A nanobody against 5-carboxymethyl-2-hydroxymuconate isomerase, edit by edit

The surface this nanobody covers on 5-carboxymethyl-2-hydroxymuconate isomerase from Thiohalophilus is made of a loop near the N-terminus, the helix that follows it, and the end of a second helix from much later in the chain. It is an acidic patch, with glutamines and a few hydrophobic side chains among the carboxylates. Every structure here, and every verdict on binding, comes from prediction rather than measurement.

The target sequence is: MPHLIIEYSVDCIDEQQAVTMVDAVFDTAKASGLFETRNIKSRAIPISAYRLGVEGRGFVCVRCRIHAGRSSEQKKQLSGEVVRALRELELGVAAITAEVVDMDPASYTRYYVD

The starting nanobody is: EVQLVESGGGLVQPGGSLRLSCAASGFFIEDRAMYWVRQAPGKGLEWVATILGESGKTYYVDSVKGRFTISRDNAKKSLYLQMNSLRAEDTAVYYCARRNKNRGPRSSAAERFQYRGQGTLVTVSS

Backbone model:
Amino acid sequence: MPHLIIEYSVDCIDEQQAVTMVDAVFDTAKASGLFETRNIKSRAIPISAYRLGVEGRGFVCVRCRIHAGRSSEQKKQLSGEVVRALRELELGVAAITAEVVDMDPASYTRYYVD
Amino acid sequence: EVQLVESGGGLVQPGGSLRLSCAASGFFIEDRAMYWVRQAPGKGLEWVATILGESGKTYYVDSVKGRFTISRDNAKKSLYLQMNSLRAEDTAVYYCARRNKNRGPRSSAAERFQYRGQGTLVTVSS
């Protein structure tokens, strides 16, 4: 962990912006001090079918899946910094949101190739 | 009016270095994300690097990471691209650019990077 999963409106966000979002969210997680850099996994998933309650200029949504045990303040700081980093990219979308989702450490398994 | 003028291109051997410059007028470069983009012979416009306005954070296409550095001097209204360890595939016309925020994926790259200069040619030949 962590897994930083970006969903975005594919009709509003192009490939350059998607690459930049992945890097910006990765760097935000690294700068938080909550994780070892080698464990950080950031990715973006294009969403082609969606509807928003506000203006039709699309969205970006980030789920930050992290091990349970961080304080509410640490989690809020992480999601706040993720939204701030994405705002600076000038994406032009109607909504940018982030949340933190606790994962159970007891059910998480990993293997890294050297 | 917005004007961008690129310079510093030339002929260089593989492994060599060049520094590109871009003089900006008609706006403050620190107020906007600024870009280097390039067009190789017979190909479309490719994004190379970004520097963000407020934070000054930088981002790069994977093929140039560790070799290229984007920077700016706000007082001189100038944007730079330091290119090290140049490869033949870096041969292209290089443009400094501002992104048109109102153009998404359905627009061409030329429309998305509407504000750019005439470019400067970089040739890397073995």

Numbering runs sequentially along each chain, without an antibody scheme. At the outset, the binder's CDR3 lies over the target loop around Asp14, while CDR1 and CDR2 meet target Glu88, Leu89 and Glu90. Binder Trp47, Tyr59 and Lys65 line the first of the two helices. Each step is made on the best design so far, the parent, and compared with it.

Were the binder to take on Ala109 to Leu in CDR3, the predicted result would be an improvement in binding. Neither side chain makes a lasting contact with the target, so the interface offers no direct explanation. Leu109 is carried forward.

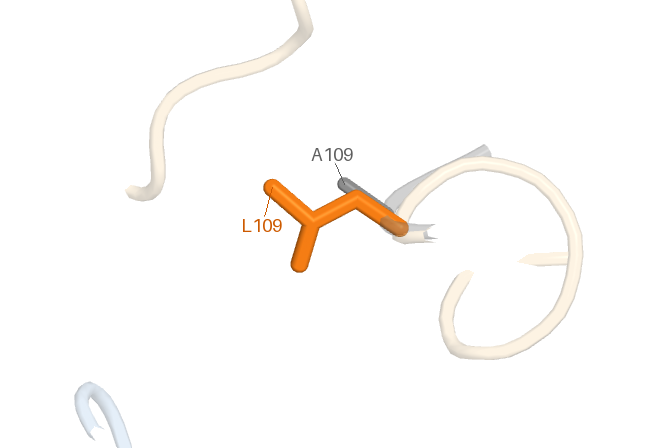
Binder Ala109 to Leu, with the old side chain gray and the new one orange; target residues, blue in close-ups, are too distant to appear here. The close-ups each come from a single predicted structure, whose polar contacts are dashed; the text goes by what most predictions agree on, which may be fewer bonds.

The next edit is Arg99 to Ala in CDR3, and the modelled hold on the target is far looser. In the parent, this arginine forms a salt bridge with target Asp14, hydrogen bonds to Gln16 and rests against Gln17. A methyl group has neither the charge nor the reach for that work, and the variant cannot be placed reliably on the target. The parent stays.

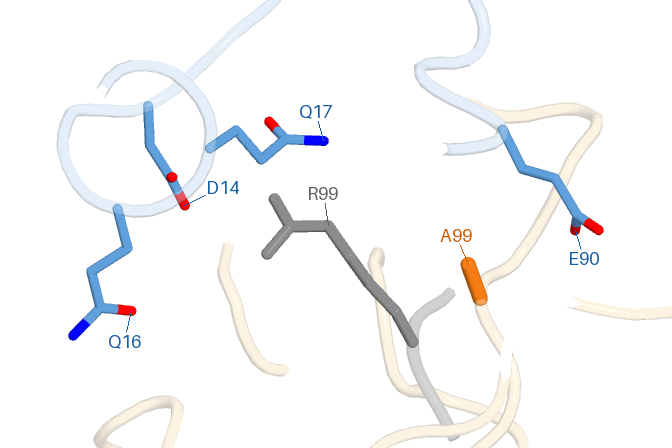
Binder Arg99 to Ala, with target Asp14, Gln16, Gln17 and Glu90.

For Ser107 to Ala, also in CDR3, the computed consequence for complex formation is a large loss. The serine has no stable contact with the target, yet without it no convincing complex emerges. Its hydroxyl may help shape the loop, though the contacts cannot tell us that. Ser107 is kept.

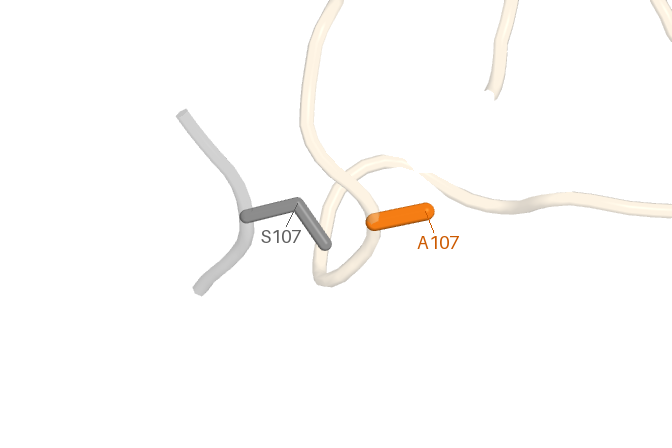
Binder Ser107 to Ala, with no target residue near enough to draw.

Here Phe28 to Ala and Ala33 to Val in CDR1 are examined together with Gly104 to Ser in CDR3. Predicted binding is enhanced. Val33 keeps the backbone hydrogen bond to target Glu90 and now also packs against that residue. Position 28 stays out of contact, and Ser104 gives up the glycine's faint touch on target Cys12 and Arg57. Hydrogen bonds from binder Arg99 to target Gln17 and from binder Lys101 to target Arg57 also go. The valine's packing is a plausible source of the gain, but the step does not isolate it. All three edits enter the parent.

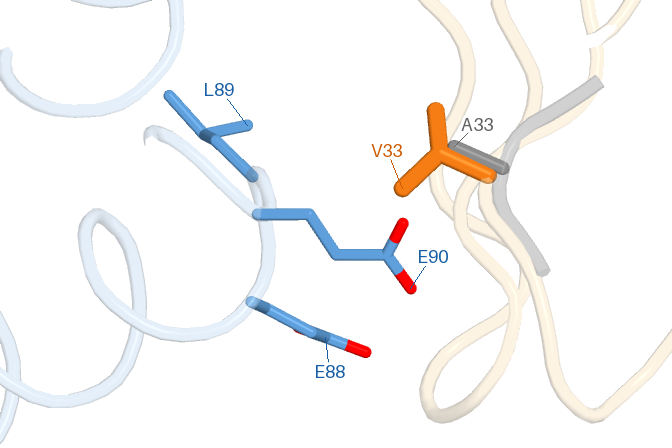
Binder Ala33 to Val, with target Glu88, Leu89 and Glu90.

Were CDR3 to take on Asn102 to Arg, we would expect essentially no change in binding. Neither residue engages the target steadily, although neighbouring binder Lys101 comes to rest on target Glu90. Extra positive charge seems to do little without a partner, even near an acidic surface. The edit is left behind.

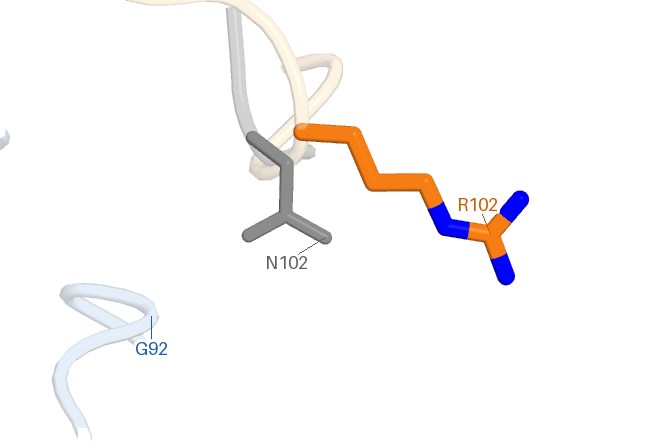
Binder Asn102 to Arg, with target Gly92.

With Arg99 to Lys, the binder's predicted hold is looser. Lysine preserves the salt bridge to target Asp14 but loses the hydrogen bond to Gln16 and the packing on Gln17. Binder Pro105 also lifts off target Asp11, Ile13 and Asp14, while binder Arg106 picks up contacts with Asp11. Charge is apparently only part of the job, and the broad guanidinium group, with its several donors, suits this spot better. Arg99 remains.

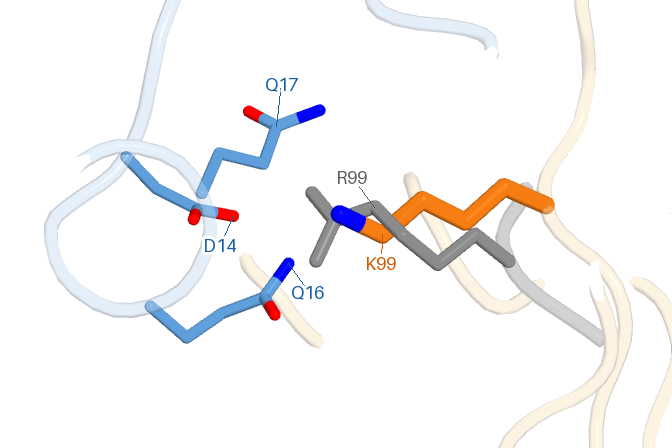
Binder Arg99 to Lys, with target Asp14, Gln16 and Gln17.

Ala28 to Phe and Val33 to Ala together restore the original CDR1, and the modelled consequence for complex formation is a large loss. The valine had supplied packing and a backbone hydrogen bond at target Glu90, and the variant finds no dependable binding position. Since Ser104 is still present, it seems unable to deliver the earlier gain alone, though the two CDR1 positions remain unseparated. The parent stands.

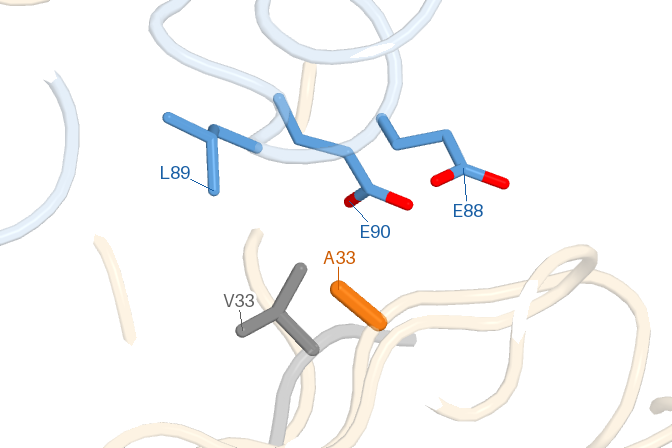
Binder Val33 to Ala, with target Glu88, Leu89 and Glu90.

This step examines Thr50 to Tyr in CDR2. Computed binding is greatly diminished. The threonine only grazes target Gln16, whereas the tyrosine packs against target Thr20 and hydrogen bonds to it. But the whole binder shifts. Its framework gains contacts with target Asp14 and Gln16, while its Tyr59 leaves target Asp23 and Ala24 and its Arg99 loses the bridge to Asp14. The ring is probably too bulky for the original arrangement, and Thr50 stays.

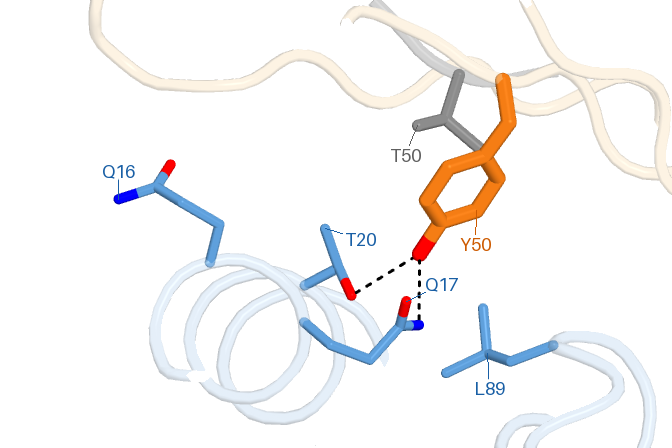
Binder Thr50 to Tyr, with target Gln16, Gln17, Thr20 and Leu89.

Were the binder to adopt Arg112 to Met in CDR3, the prediction would be a loss of binding. Methionine still lies against target Asp14 but cannot form the arginine's salt bridge, and binder Pro105 loses its packing on target Cys12, Ile13 and Asp14. This second bridge to the aspartate may help hold CDR3 down on the target loop. The edit is dropped.

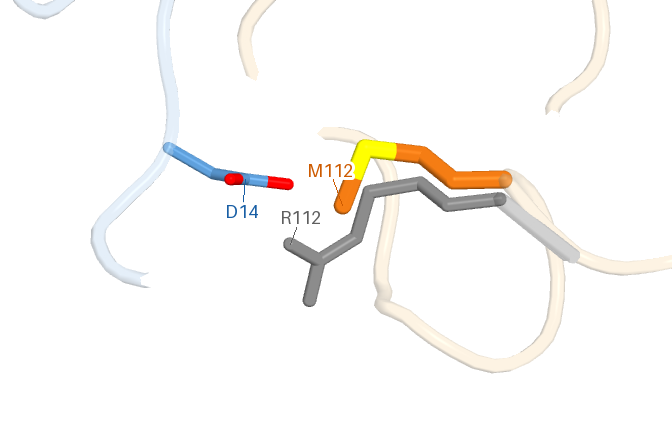
Binder Arg112 to Met, with target Asp14.

The edit is now Arg112 to Tyr, and the expected hold is far looser. The model gives no trustworthy placement, so there are no new contacts to read. Tyrosine, like methionine, lacks the charge that pairs with target Asp14, and its rigid ring may be harder to accommodate than a flexible chain. Arg112 is retained.

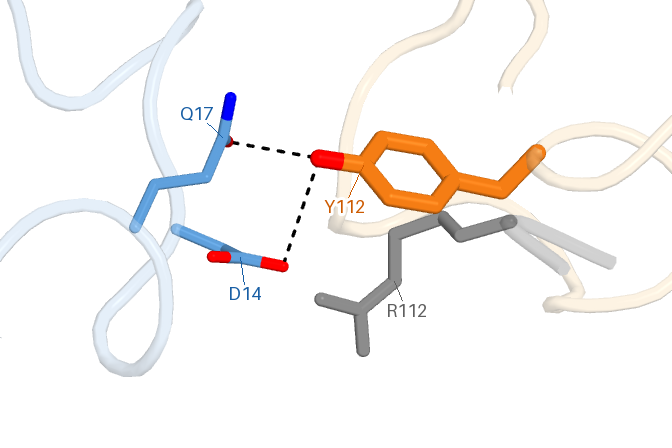
Binder Arg112 to Tyr, with target Asp14 and Gln17.

For Tyr35 to Thr in CDR1 with Tyr59 to Phe in CDR2, the predicted consequence is a large loss in complex formation. Position 35 loses its light touch on target Gln16. The ring at 59 stays on target Thr20 and Asp23 but trades Ala24 for Leu89. The binder moves, and its Arg99 abandons target Asp14, Gln16 and Gln17 for the backbone of Glu90. That displacement could explain the cost, but either edit might cause it. Both tyrosines stay.

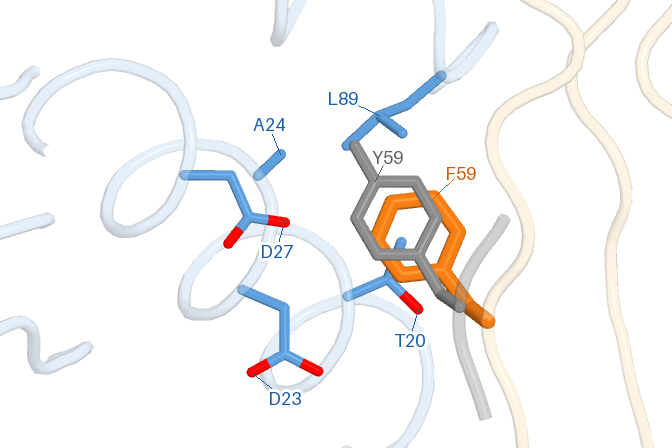
Binder Tyr59 to Phe, with target Thr20, Asp23, Ala24, Asp27 and Leu89.

Here three adjacent CDR1 edits are examined: Asp31 to Met, Arg32 to Tyr and Val33 to Lys. Modelled binding is sharply diminished. In the parent, Asp31 and Arg32 merely brush target Glu90, while Val33 sits against it. Lysine might look a natural partner for a glutamate, but this variant has no well-defined complex, and the blame cannot be divided among its edits. None is kept.

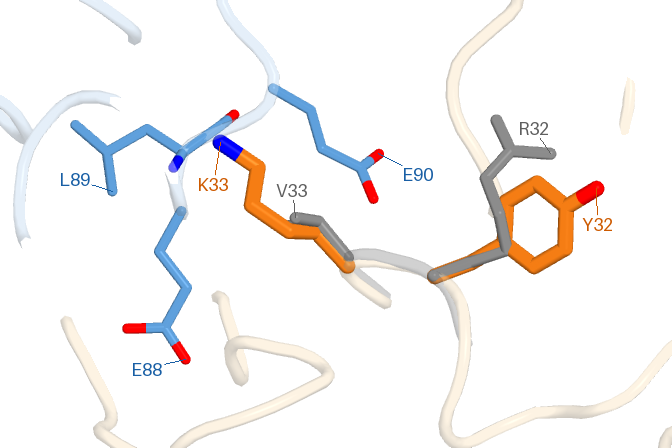
Binder Val33 to Lys and Arg32 to Tyr, with the variant laid onto the parent's pose beside target Glu88, Leu89 and Glu90.

Were CDR2 to take on Leu52 to Asn, computed binding would be about unchanged. Leucine lies against target Glu88 and Leu89, and asparagine keeps only Glu88. Binder Tyr59 picks up Leu89, perhaps compensating, while binder Ser55 loses its backbone hydrogen bond to Glu88. The position seems to tolerate a polar residue of similar size, but the parent keeps its leucine.

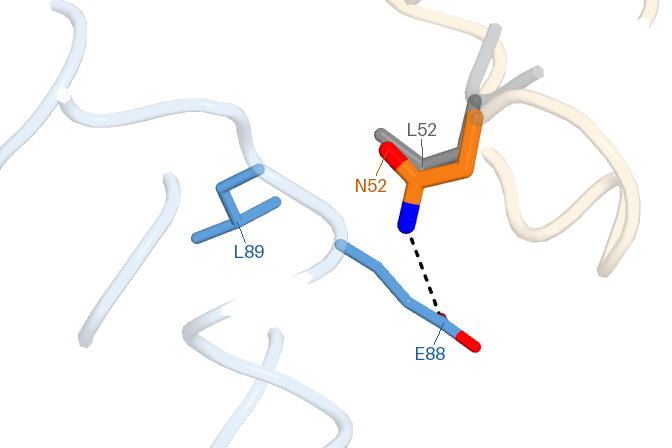
Binder Leu52 to Asn, with target Glu88 and Leu89.

The edits are Ala28 to Phe in CDR1, with Asn100 to Asp and Ser107 to Ala in CDR3, and the predicted hold is looser. None of these positions has a steady target contact before or after, so the effect is presumably indirect. Binder Pro105 slips off target Ile13 and Asp14, and binder Glu54 gains a backbone hydrogen bond to target Glu88. Ala107 again appears in a poorer variant, though here its share is unknown. The parent is unchanged.

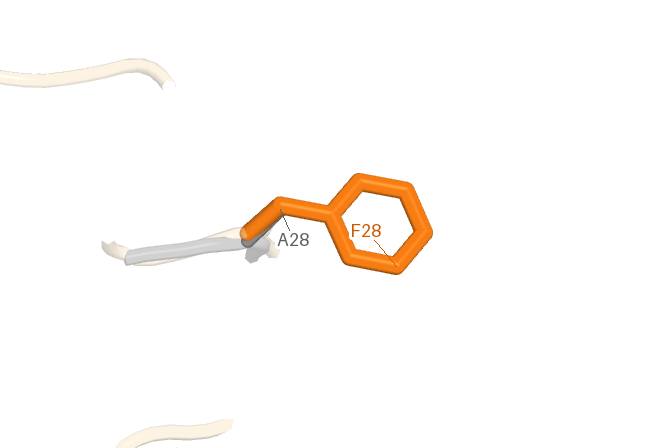
Binder Ala28 to Phe, with no target residue near enough to draw.

Val33 to Ala is next paired with Gly53 to Pro in CDR2, and the expected consequence for complex formation is a large loss. No reliable docking is found. Alanine trims the side chain that rested on target Glu90, while proline restricts the backbone at a position with no steady contact of its own. Either could be responsible, and neither is carried forward.

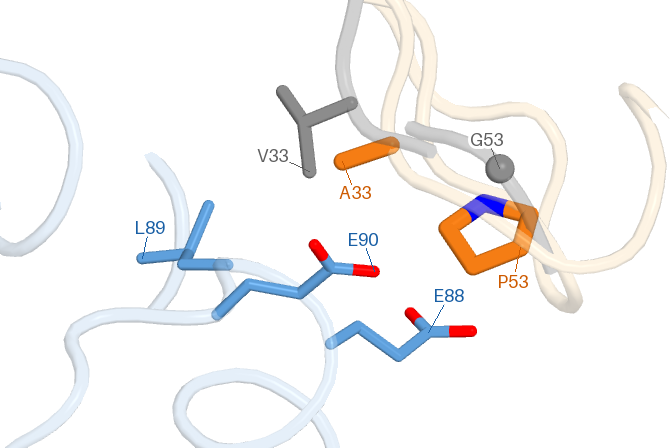
Binder Val33 to Ala and Gly53 to Pro, with target Glu88, Leu89 and Glu90.

This step examines Gly56 to Arg in CDR2, along with Arg99 to Asn and Pro105 to Ser in CDR3. Predicted binding is diminished. Arg56 only skims target Glu88, as the glycine did. Asn99 exchanges the arginine's interactions with target Asp14, Gln16 and Gln17 for a glancing approach to Leu89 and Glu90. Ser105 just reaches target Asp11 and Cys12, where proline covered Asp11 through Asp14. The thinner CDR3 contacts are the likely cost, and the parent stays.

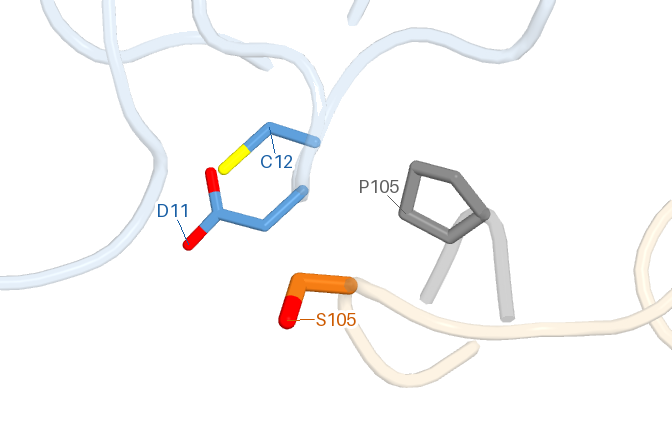
Binder Pro105 to Ser, with the parent laid onto the new pose beside target Asp11 and Cys12.

Were the binder to take on Val33 to Ile, the modelled result would be an improvement in binding. The backbone hydrogen bond to target Glu90 is no longer seen, but the longer side chain packs against both Leu89 and Glu90. Binder Lys57 gains a salt bridge to target Glu88, and binder Arg99 recovers its hydrogen bond to target Gln17, although binder Ser55 loses its backbone bond to Glu88. The extra carbon probably fills the space at the helix end more fully. Ile33 joins the parent.

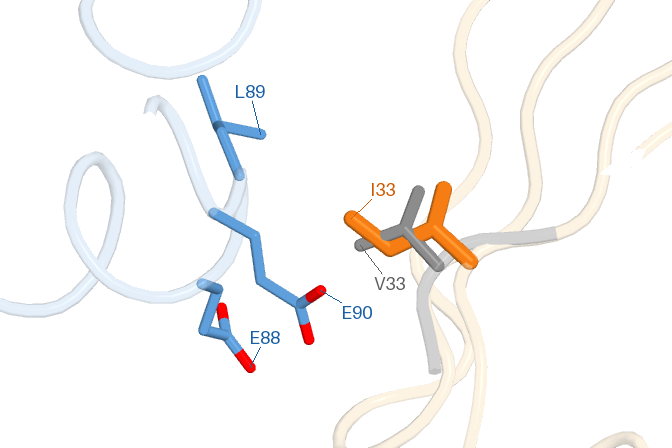
Binder Val33 to Ile, with target Glu88, Leu89 and Glu90.

With Ser104 to Gly and Leu109 to Ala, which restore the original CDR3, the computed hold is tighter. Neither position contacts the target steadily in either form, but binder Phe113 now settles against target Gln16, perhaps through an adjustment of the loop. Leu109 was favored earlier, so either its effect depends on context or the glycine outweighs its removal. Both edits are carried forward.

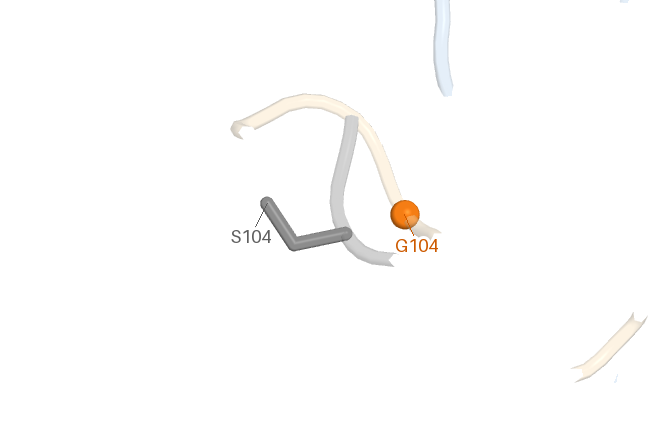
Binder Ser104 to Gly, with no target residue near enough to draw.

Here Phe113 to Arg in CDR3 is examined. Predicted binding is greatly diminished. The ring had rested on target Gln16, and the arginine finds no steady partner. The binder shifts, its Pro105 leaving target Asp11, Cys12 and Ile13 while its Arg112 gains a hydrogen bond to the backbone of Cys12. The phenylalanine may both contact the helix and brace CDR3, and it stays.

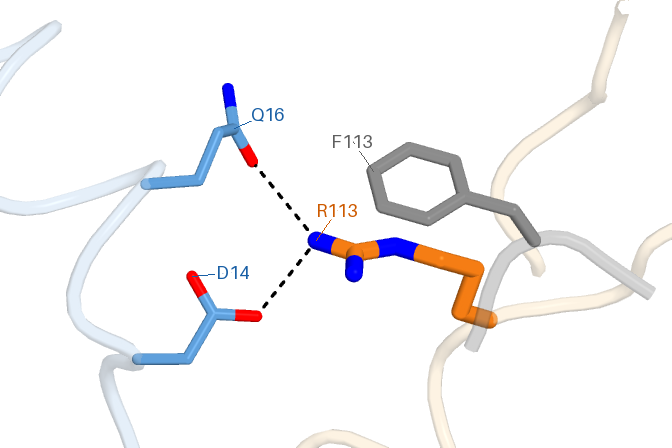
Binder Phe113 to Arg, with target Asp14 and Gln16.

The best design overall is therefore the parent with Ile33 and the restored CDR3: EVQLVESGGGLVQPGGSLRLSCAASGFAIEDRIMYWVRQAPGKGLEWVATILGESGKTYYVDSVKGRFTISRDNAKKSLYLQMNSLRAEDTAVYYCARRNKNRGPRSSAAERFQYRGQGTLVTVSS

It differs from the start only by Phe28 to Ala and Ala33 to Ile, yet it is predicted to bind far better, and its interface is modelled with confidence.

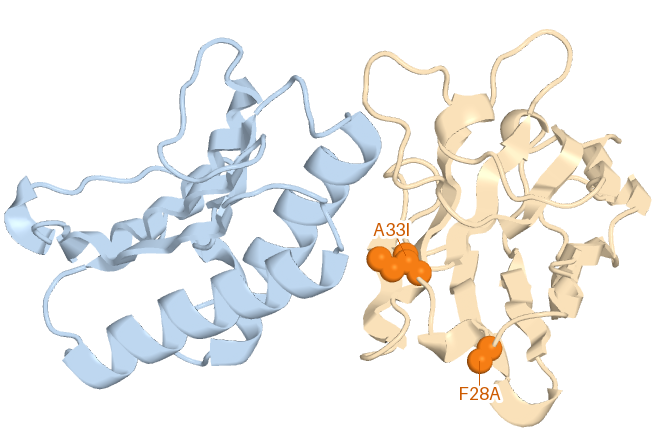
The whole final complex, with the target pale blue, the binder pale orange and the side chains that differ from the start as orange spheres.

What the predictions favor on this target is positive charge placed precisely, supported by close packing. Target Asp14 takes salt bridges from binder Arg99 and Arg112, and no replacement tried at either position does as well. At 99 even lysine falls short, probably because arginine also engages target Gln16 and Gln17. Around them, binder Pro105 lies along the target loop from Asp11 to Asp14, and the aromatic ring of binder Phe113 rests on target Gln16.

At target Leu89 and Glu90, the predictions favor a branched hydrophobic residue at binder position 33, with isoleucine ahead of valine. Binder Ser55 and Lys57 give target Glu88 polar partners, and binder position 52 accepts either leucine or asparagine. Along the first helix, the best model has binder Trp47 on target Gln16 and Val19, binder Tyr59 on target Thr20, Asp23 and Ala24, and binder Lys65 paired with Asp23, though none of these three is edited on its own.

The predictions argue against a bulky ring at binder position 50, against trading Phe113 for a charge, and against assuming that a residue such as Ser107 is free to change because it makes no target contact. Acidic as the patch is, no variant that introduces a new positive residue comes out ahead. The favored binder fills the space at position 33 while keeping both CDR3 arginines seated on target Asp14.